Engineer: The target is a bacterial CGGC domain-containing protein: MIKLIAIVQCDITLERCPGFFCDRAFVNKTGGFEKIDYDKNTRKLNISCGGCCGKAIHRKLALLAQKAKKFDNIEKDEILVKLASCITKDNYHGSKCPNLDYITRLINGLGMKLSLDTHVSKKAEERRASGVYEK

The starting nanobody, numbered sequentially along its chain, is: QVQLQESGGGLVQAGGSLRLSCAASGSTFSDLNMGWYRQAPGKQRELVAVINEYGTYSADSVKGRFTISRDNAKNTVYLQMDSLRPEDTAVYYCNAYNLYRGVRSYWGQGTQVTVSS

Predicted structure:
């Protein structure tokens, strides 16, 4: 079972974003968390991506896996890495992270479980689904 | 509850090719995150390739030579192994997990791949 969800957030966005809606989505099991099978005992950890290029997040997640095992007996396969919507989505306020594909490959290479999205705006999803951006 | 059956292993000369298959049952296949691992004698199990809804990954040691793919109609994941080298000799394991139903890893029993020089 998942014992720890590591929410990775864009380092640049965190200069002005308190992460409130990412936490709210986790607690209420909404948006990108809605269908994920975790319970009230599952721990949450928020970490910044540490900046562009992806090296920082690789090191941070590798270190997380080591410390979680050493100190709390949490195995790597009991950790879910959750990429926040500020990394994963084009939206009204900005583009998704240009390094999303690279970050995804790094996380897969660590052998950790991966899921995308946290808070998802219903209005933005309706615009995408309706084909407003297609020509 | 997920059952994984590997096939396609065997003996092959260096430079040759093999295609491994992993048939999955007992869960909605399109919801599975799947991968291949390998373990050589005396070594730790290592990740070879992953496929999920977000893309694919191949380890640096096999990049450009091994390709992971899936066929949802056949509930099967493949590992195409080209330009095989003696150091690719290992037991290859299929792995799967589903984030939506009792998140746990499932493993096949493994298939032996032996690459002769």
């Amino acid at each position: 079972m998942i014992k720890l969800i590591a929410i990775v957030q864009c380092d640049i966005t965190l200069e002005r974003c308190p992460g409130f809606f990412c936490d709210r989505a986790f607690v209420n099991k909404t948006g990108g968390f809605e269908k994920i099978d975790y319970d009230k005992n599952t721990r949450k950890l928020n970490i910044s991506c540490g900046g562009c290029c992806g090296k920082a997040i690789h090191r941070k997640l590798a270190l997380l896996a080591q410390k979680a095992k050493k100190f709390d007996n949490i195995e790597k396969d009991e950790i879910l890495v959750k990429l926040a919507s500020c990394i994963t989505k084009d939206n009204y306020h900005g583009s998704k992270c240009p390094n999303l594909d690279y970050i995804t490959r790094l996380i897969n290479g660590l052998g950790m479980k991966l899921s995308l999205d946290t808070h998802v705006s219903k209005k933005a999803e309706e615009r995408r689904a309706s084909g407003v951006y297609e020509k | 509850q997920v059952q994984l059956q590997e096939s396609g292993g065997g003996l092959v000369q260096a430079g040759g090719s093999l295609r491994l298959s992993c048939a999955a049952s007992g869960s909605t296949f399109s919801d599975l995150n799947m991968g291949w691992y390998r373990q050589a004698p005396g070594k730790q199990r290592e990740l070879v390739a992953v496929i999920n809804e977000y893309g694919t990954y191949s380890a640096d040691s096999v990049k450009g030579r091994f390709t992971i793919s899936r066929d949802n109609a056949k509930n099967t994941v493949y590992l195409q192994m080209d330009s095989l080298r003696p150091e690719d000799t290992a037991v290859y394991y299929c792995n799967a997990y589903n984030l939506y139903r009792g998140v746990r890893s499932y493993w096949g029993q493994g298939t032996q791949v032996t690459v002769s020089s």

Analyst: All structures and binding outcomes here are computed predictions, not measurements.

Engineer: I need a binder at least as good as the starting design. Does Y to F at position 97 clear that bar?

Analyst: No, it is predicted to fall far short. The binder's Y97, in CDR3, rests against target K113, and the variant has no reliable pose. Phenylalanine keeps the ring and loses only the hydroxyl, so that contact doesn't explain the drop.

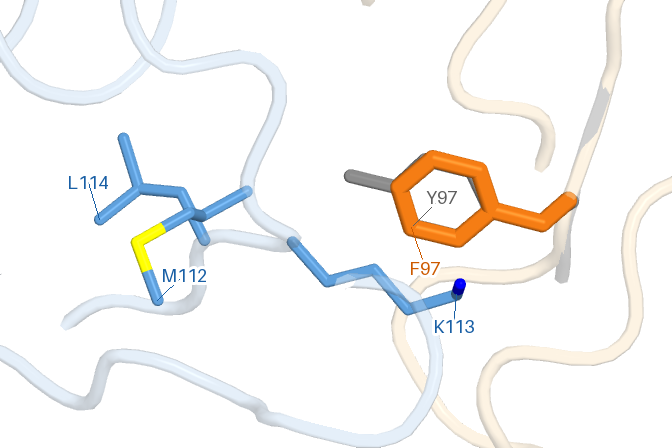
Y to F at position 97 near target K113 and L114, with the old side chain gray, the new one orange and target residues blue. These views use one predicted model apiece and draw its polar contacts as dashes; the text goes by what most predictions agree on, which may be fewer bonds.

Engineer: Evaluate Y to K at position 97: better, worse or equivalent?

Analyst: A far worse binder in the prediction, with no convincing placement. Lysine replaces the ring lying against target K113 with another positive charge, so repulsion may contribute.

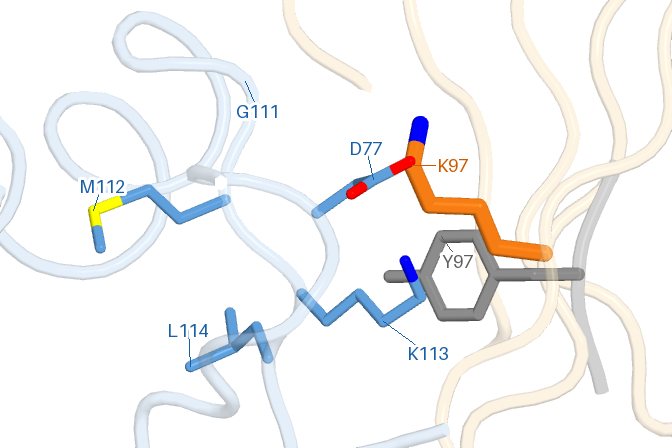
Y to K at position 97, near target D77, K113 and L114.

Engineer: True or false: V to G at position 103 would outperform the starting design.

Analyst: True, it is predicted to outperform it. In CDR3, V103 makes a backbone-to-backbone hydrogen bond with target M1 and touches I2 and K113. G103 instead hydrogen-bonds to K113 through its backbone. Glycine's flexibility may let the loop settle more comfortably. This variant becomes the current lead.

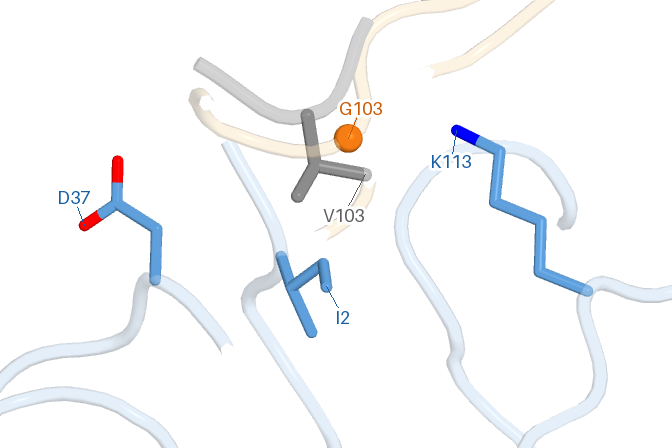
V to G at position 103, near target I2, D37 and K113.

Engineer: Would Y to F at position 97 with S to I at position 105 hurt the binder's grip?

Analyst: Yes, predicted binding weakens sharply, and the pose is uncertain. In the current lead, Y97 meets target K113, while S105, also in CDR3, hydrogen-bonds to target D77. Isoleucine's side chain cannot make that bond, though either substitution could be responsible.

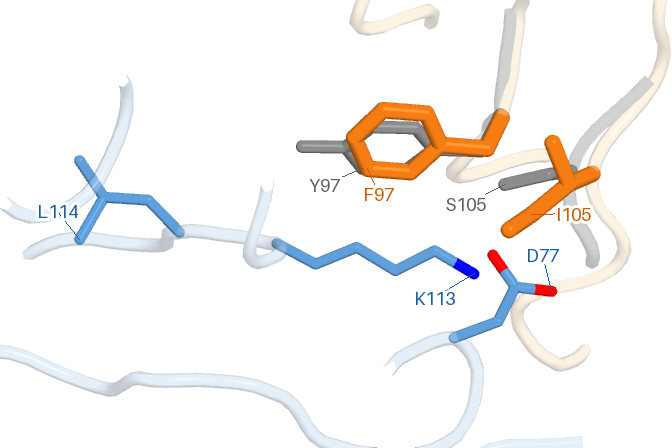
Y to F at position 97 and S to I at position 105, near target D77, K113 and L114.

Engineer: What happens to binding if we go with Y to K at position 100?

Analyst: It is expected to get much weaker. Y100 in CDR3 lies against target K35 and I36, and the variant finds no dependable pose. A ring can cover the greasy parts of both side chains, whereas lysine probably covers less and brings like charges together.

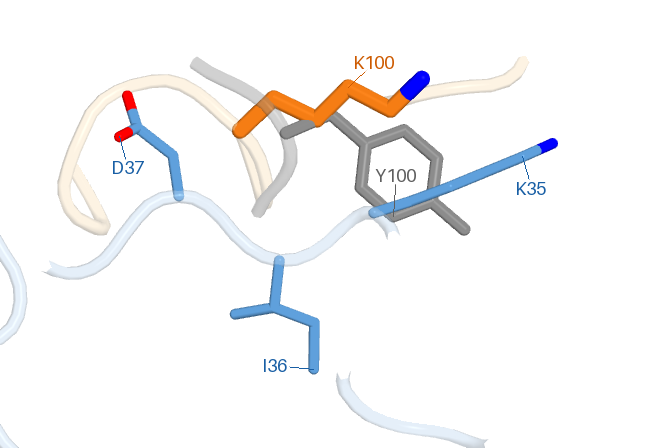
Y to K at position 100, near target K35, I36 and D37.

Engineer: Does L to Y at position 99 with G to S at position 103 at least match the current lead?

Analyst: No, it is predicted to fall well short, with no trustworthy pose. In the lead's CDR3, L99 touches target L80 and bonds backbone to backbone with D37, while G103's backbone bonds to K113. Both replacements are larger and might crowd the loop, but their effects can't be separated.

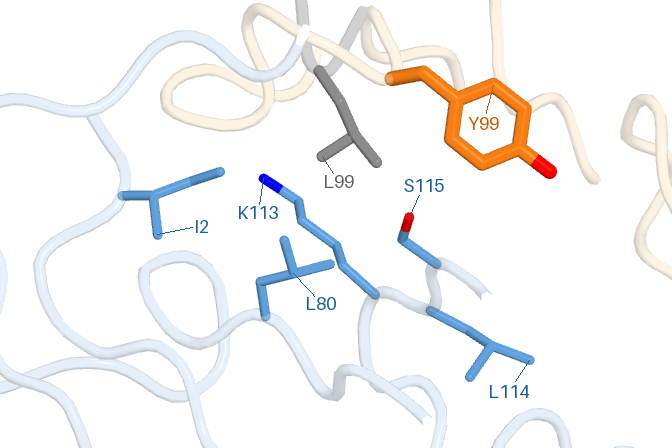
L to Y at position 99, near target I2, L80 and K113.

Engineer: How do you rate Y to Q at position 57 with L to D at position 99?

Analyst: Far worse in the prediction, and it cannot be placed reliably. Y57 in CDR2 lies across R105, N108 and G109 on a target helix. Glutamine lacks that broad ring, and aspartate puts a charge where the binder's L99 meets the target's nonpolar L80. Either could be costly.

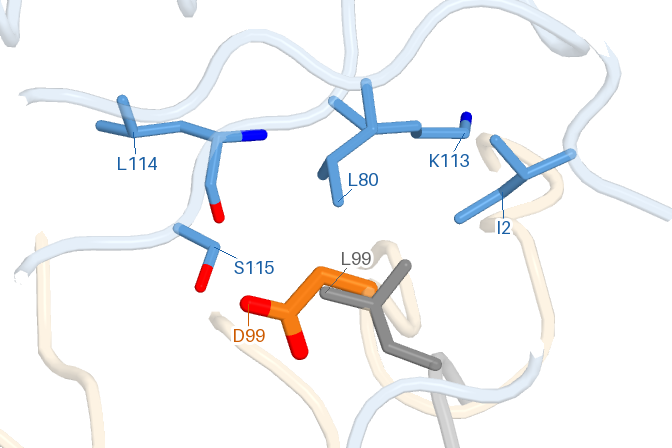
L to D at position 99, near target I2, L80 and K113.

Engineer: True or false: Y to H at position 97 with R to E at position 101 would beat the current lead.

Analyst: False, it is predicted to underperform badly. H97 trades tyrosine's contact with target K113 for a hydrogen bond to the L114 backbone. In CDR3, R101 only grazes target D37, whereas E101 rests against K35.

The pose shifts, and the binder's N33 gains a hydrogen bond to target N108. However, binder Y54 loses its contact with S115 and its bond to the L116 backbone, and binder L99 loses its backbone bond with D37. Those losses seem to outweigh the gains.

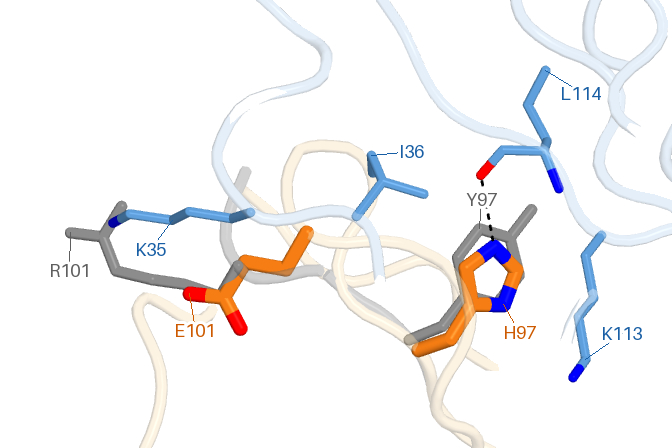
Y to H at position 97 and R to E at position 101, near target K35, I36, K113 and L114.

Engineer: Would S to M at position 105 loosen the binder's hold?

Analyst: Yes, greatly, according to the prediction, and no clear pose emerges. The binder's S105 hydrogen-bonds to target D77. Methionine is longer and has no hydroxyl to offer, which suggests a small donor suits this spot.

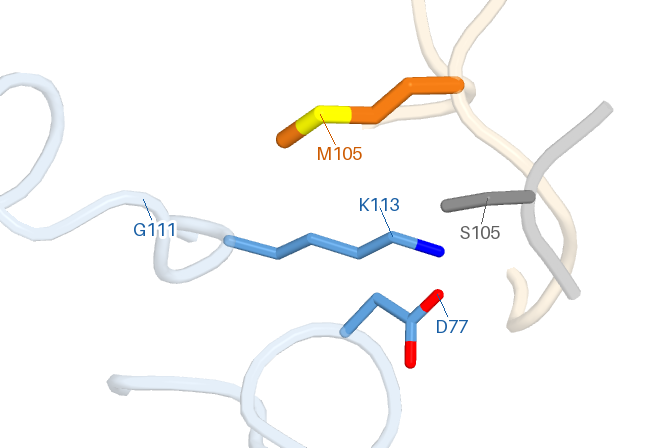
S to M at position 105, near target D77, G111 and K113.

Engineer: What happens with G to S at position 102 and G to R at position 103?

Analyst: Predicted binding gets much weaker, and the placement is unresolved. The backbone of G102 in CDR3 hydrogen-bonds to target D37 and to the I2 backbone, while that of G103 bonds to K113. Side chains may disturb this close approach, and arginine adds positive charge near K113. Neither substitution is isolated here.

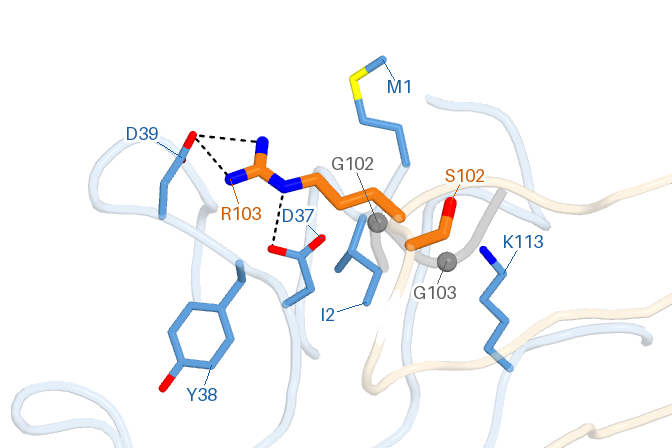
G to S at position 102 and G to R at position 103, near target I2, D37 and K113.

Engineer: Does Y to F at position 97 alone, now on the current lead, give an equal or better binder?

Analyst: No, it is predicted to fall far below the lead, again without a reliable pose. Having G103 doesn't rescue it, and the tyrosine's contact with target K113 still offers no clear explanation.

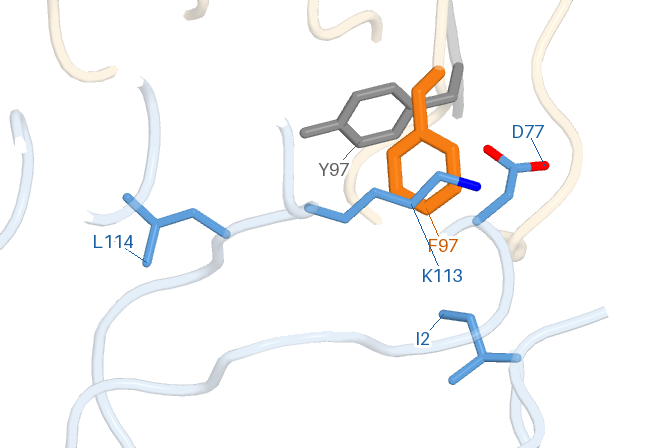
Y to F at position 97, near target I2, D77, K113 and L114.

Engineer: Evaluate Y to H at position 97 with G to S at position 102.

Analyst: A much worse predicted binder, with no credible pose. Histidine offers target K113 a smaller, more polar ring, and serine may strain the backbone that bonds to target I2 and D37. Both substitutions have appeared only in pairs, so the cause stays open.

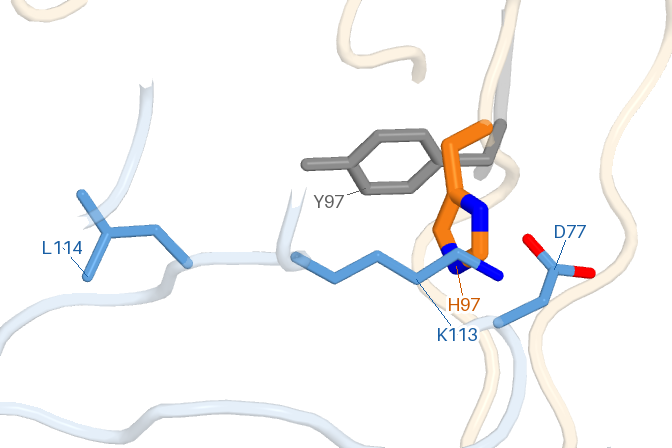
Y to H at position 97, near target D77, K113 and L114.

Engineer: True or false: S to D at position 105 would outperform the current lead.

Analyst: False, it is predicted to do far worse, and its pose is undetermined. Aspartate replaces serine's hydrogen bond to target D77 with a negative charge that probably repels it. Polarity alone seems insufficient here.

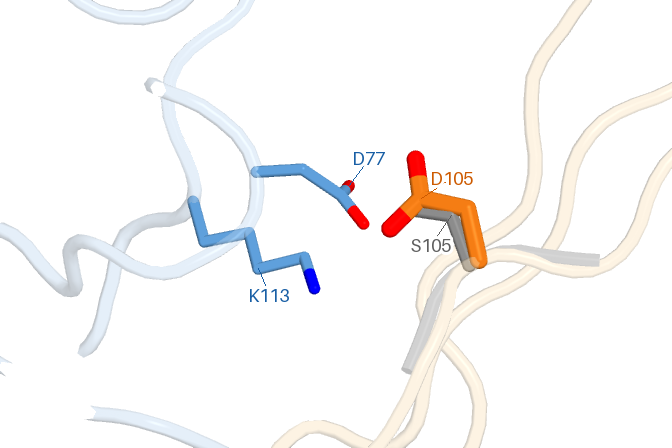
S to D at position 105, near target D77 and K113.

Engineer: Would Y to A at position 54 with Y to F at position 97 hurt the binder's grip?

Analyst: No, it is predicted to improve it greatly. In CDR2, Y54 lies against target S115 and L116 and hydrogen-bonds to the L116 backbone. A54 touches T104 and L116, while the binder's neighboring E53 takes over the contacts with S115 and L116, including that hydrogen bond. F97 keeps the contact with K113.

Removing the bulky ring plausibly lets E53 reach the target strand. Since F97 alone fares badly on the same lead, A54 appears to make the difference, although it is never tried by itself. Both substitutions carry forward into the new current lead.

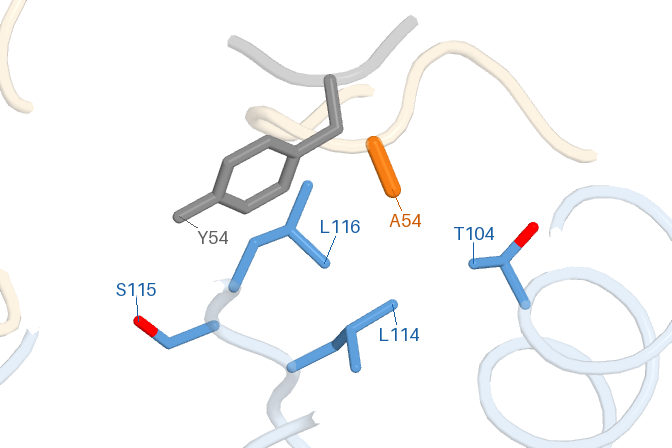
Y to A at position 54, near target T104, S115 and L116.

Engineer: What happens to binding with E to D at position 53 and S to H at position 105?

Analyst: It is expected to get far weaker, with no well-defined pose. The binder's E53 lies against target S115 and L116, hydrogen-bonding to S115 and the L116 backbone. Aspartate is one carbon shorter and may not reach. Histidine may be too bulky to reproduce serine's bond to target D77. Either could account for the loss.

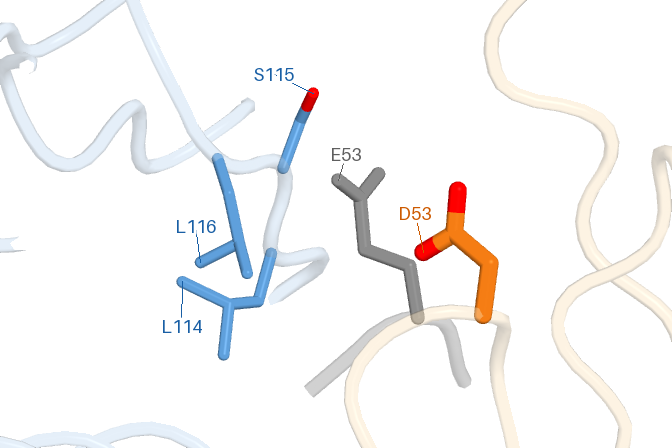
E to D at position 53, near target L114, S115 and L116.

Engineer: Which design is best overall?

Analyst: The one with Y to A at position 54, Y to F at position 97 and V to G at position 103. It is predicted to bind far better than the start, with moderate confidence in its interface. Its sequence is: QVQLQESGGGLVQAGGSLRLSCAASGSTFSDLNMGWYRQAPGKQRELVAVINEAGTYSADSVKGRFTISRDNAKNTVYLQMDSLRPEDTAVYYCNAFNLYRGGRSYWGQGTQVTVSS

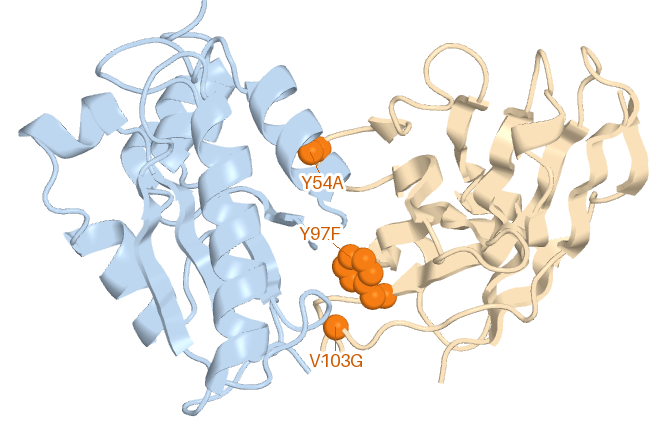
The final complex, with the target pale blue, the binder pale orange and side chains that differ from the start as orange spheres.

Engineer: What does this target want from a binder?

Analyst: In CDR2, the predictions favor a small residue at 54 beside a glutamate at 53 that reaches the target's S115 and L116 strand. Along the target helix, binder N52 hydrogen-bonds to N108, Y57 supplies a broad ring, and the S58 backbone and framework D60 engage R105, the latter by a salt bridge. Of those four, only Y57 is varied, and never alone.

In CDR3, they favor an aromatic ring at 97 against target K113, with phenylalanine faring well only alongside A54. They also favor leucine at 99 against L80, tyrosine at 100 against K35, and serine at 105 bonding to D77. Glycines at 102 and 103 appear to help the backbone reach target I2, D37 and K113.

The predictions argue against lysine at 97 or 100, next to the target's own lysines, and against bulk or negative charge at 105. Replacing L99 or either glycine, or shortening E53, also looks risky, though that evidence comes only from paired substitutions.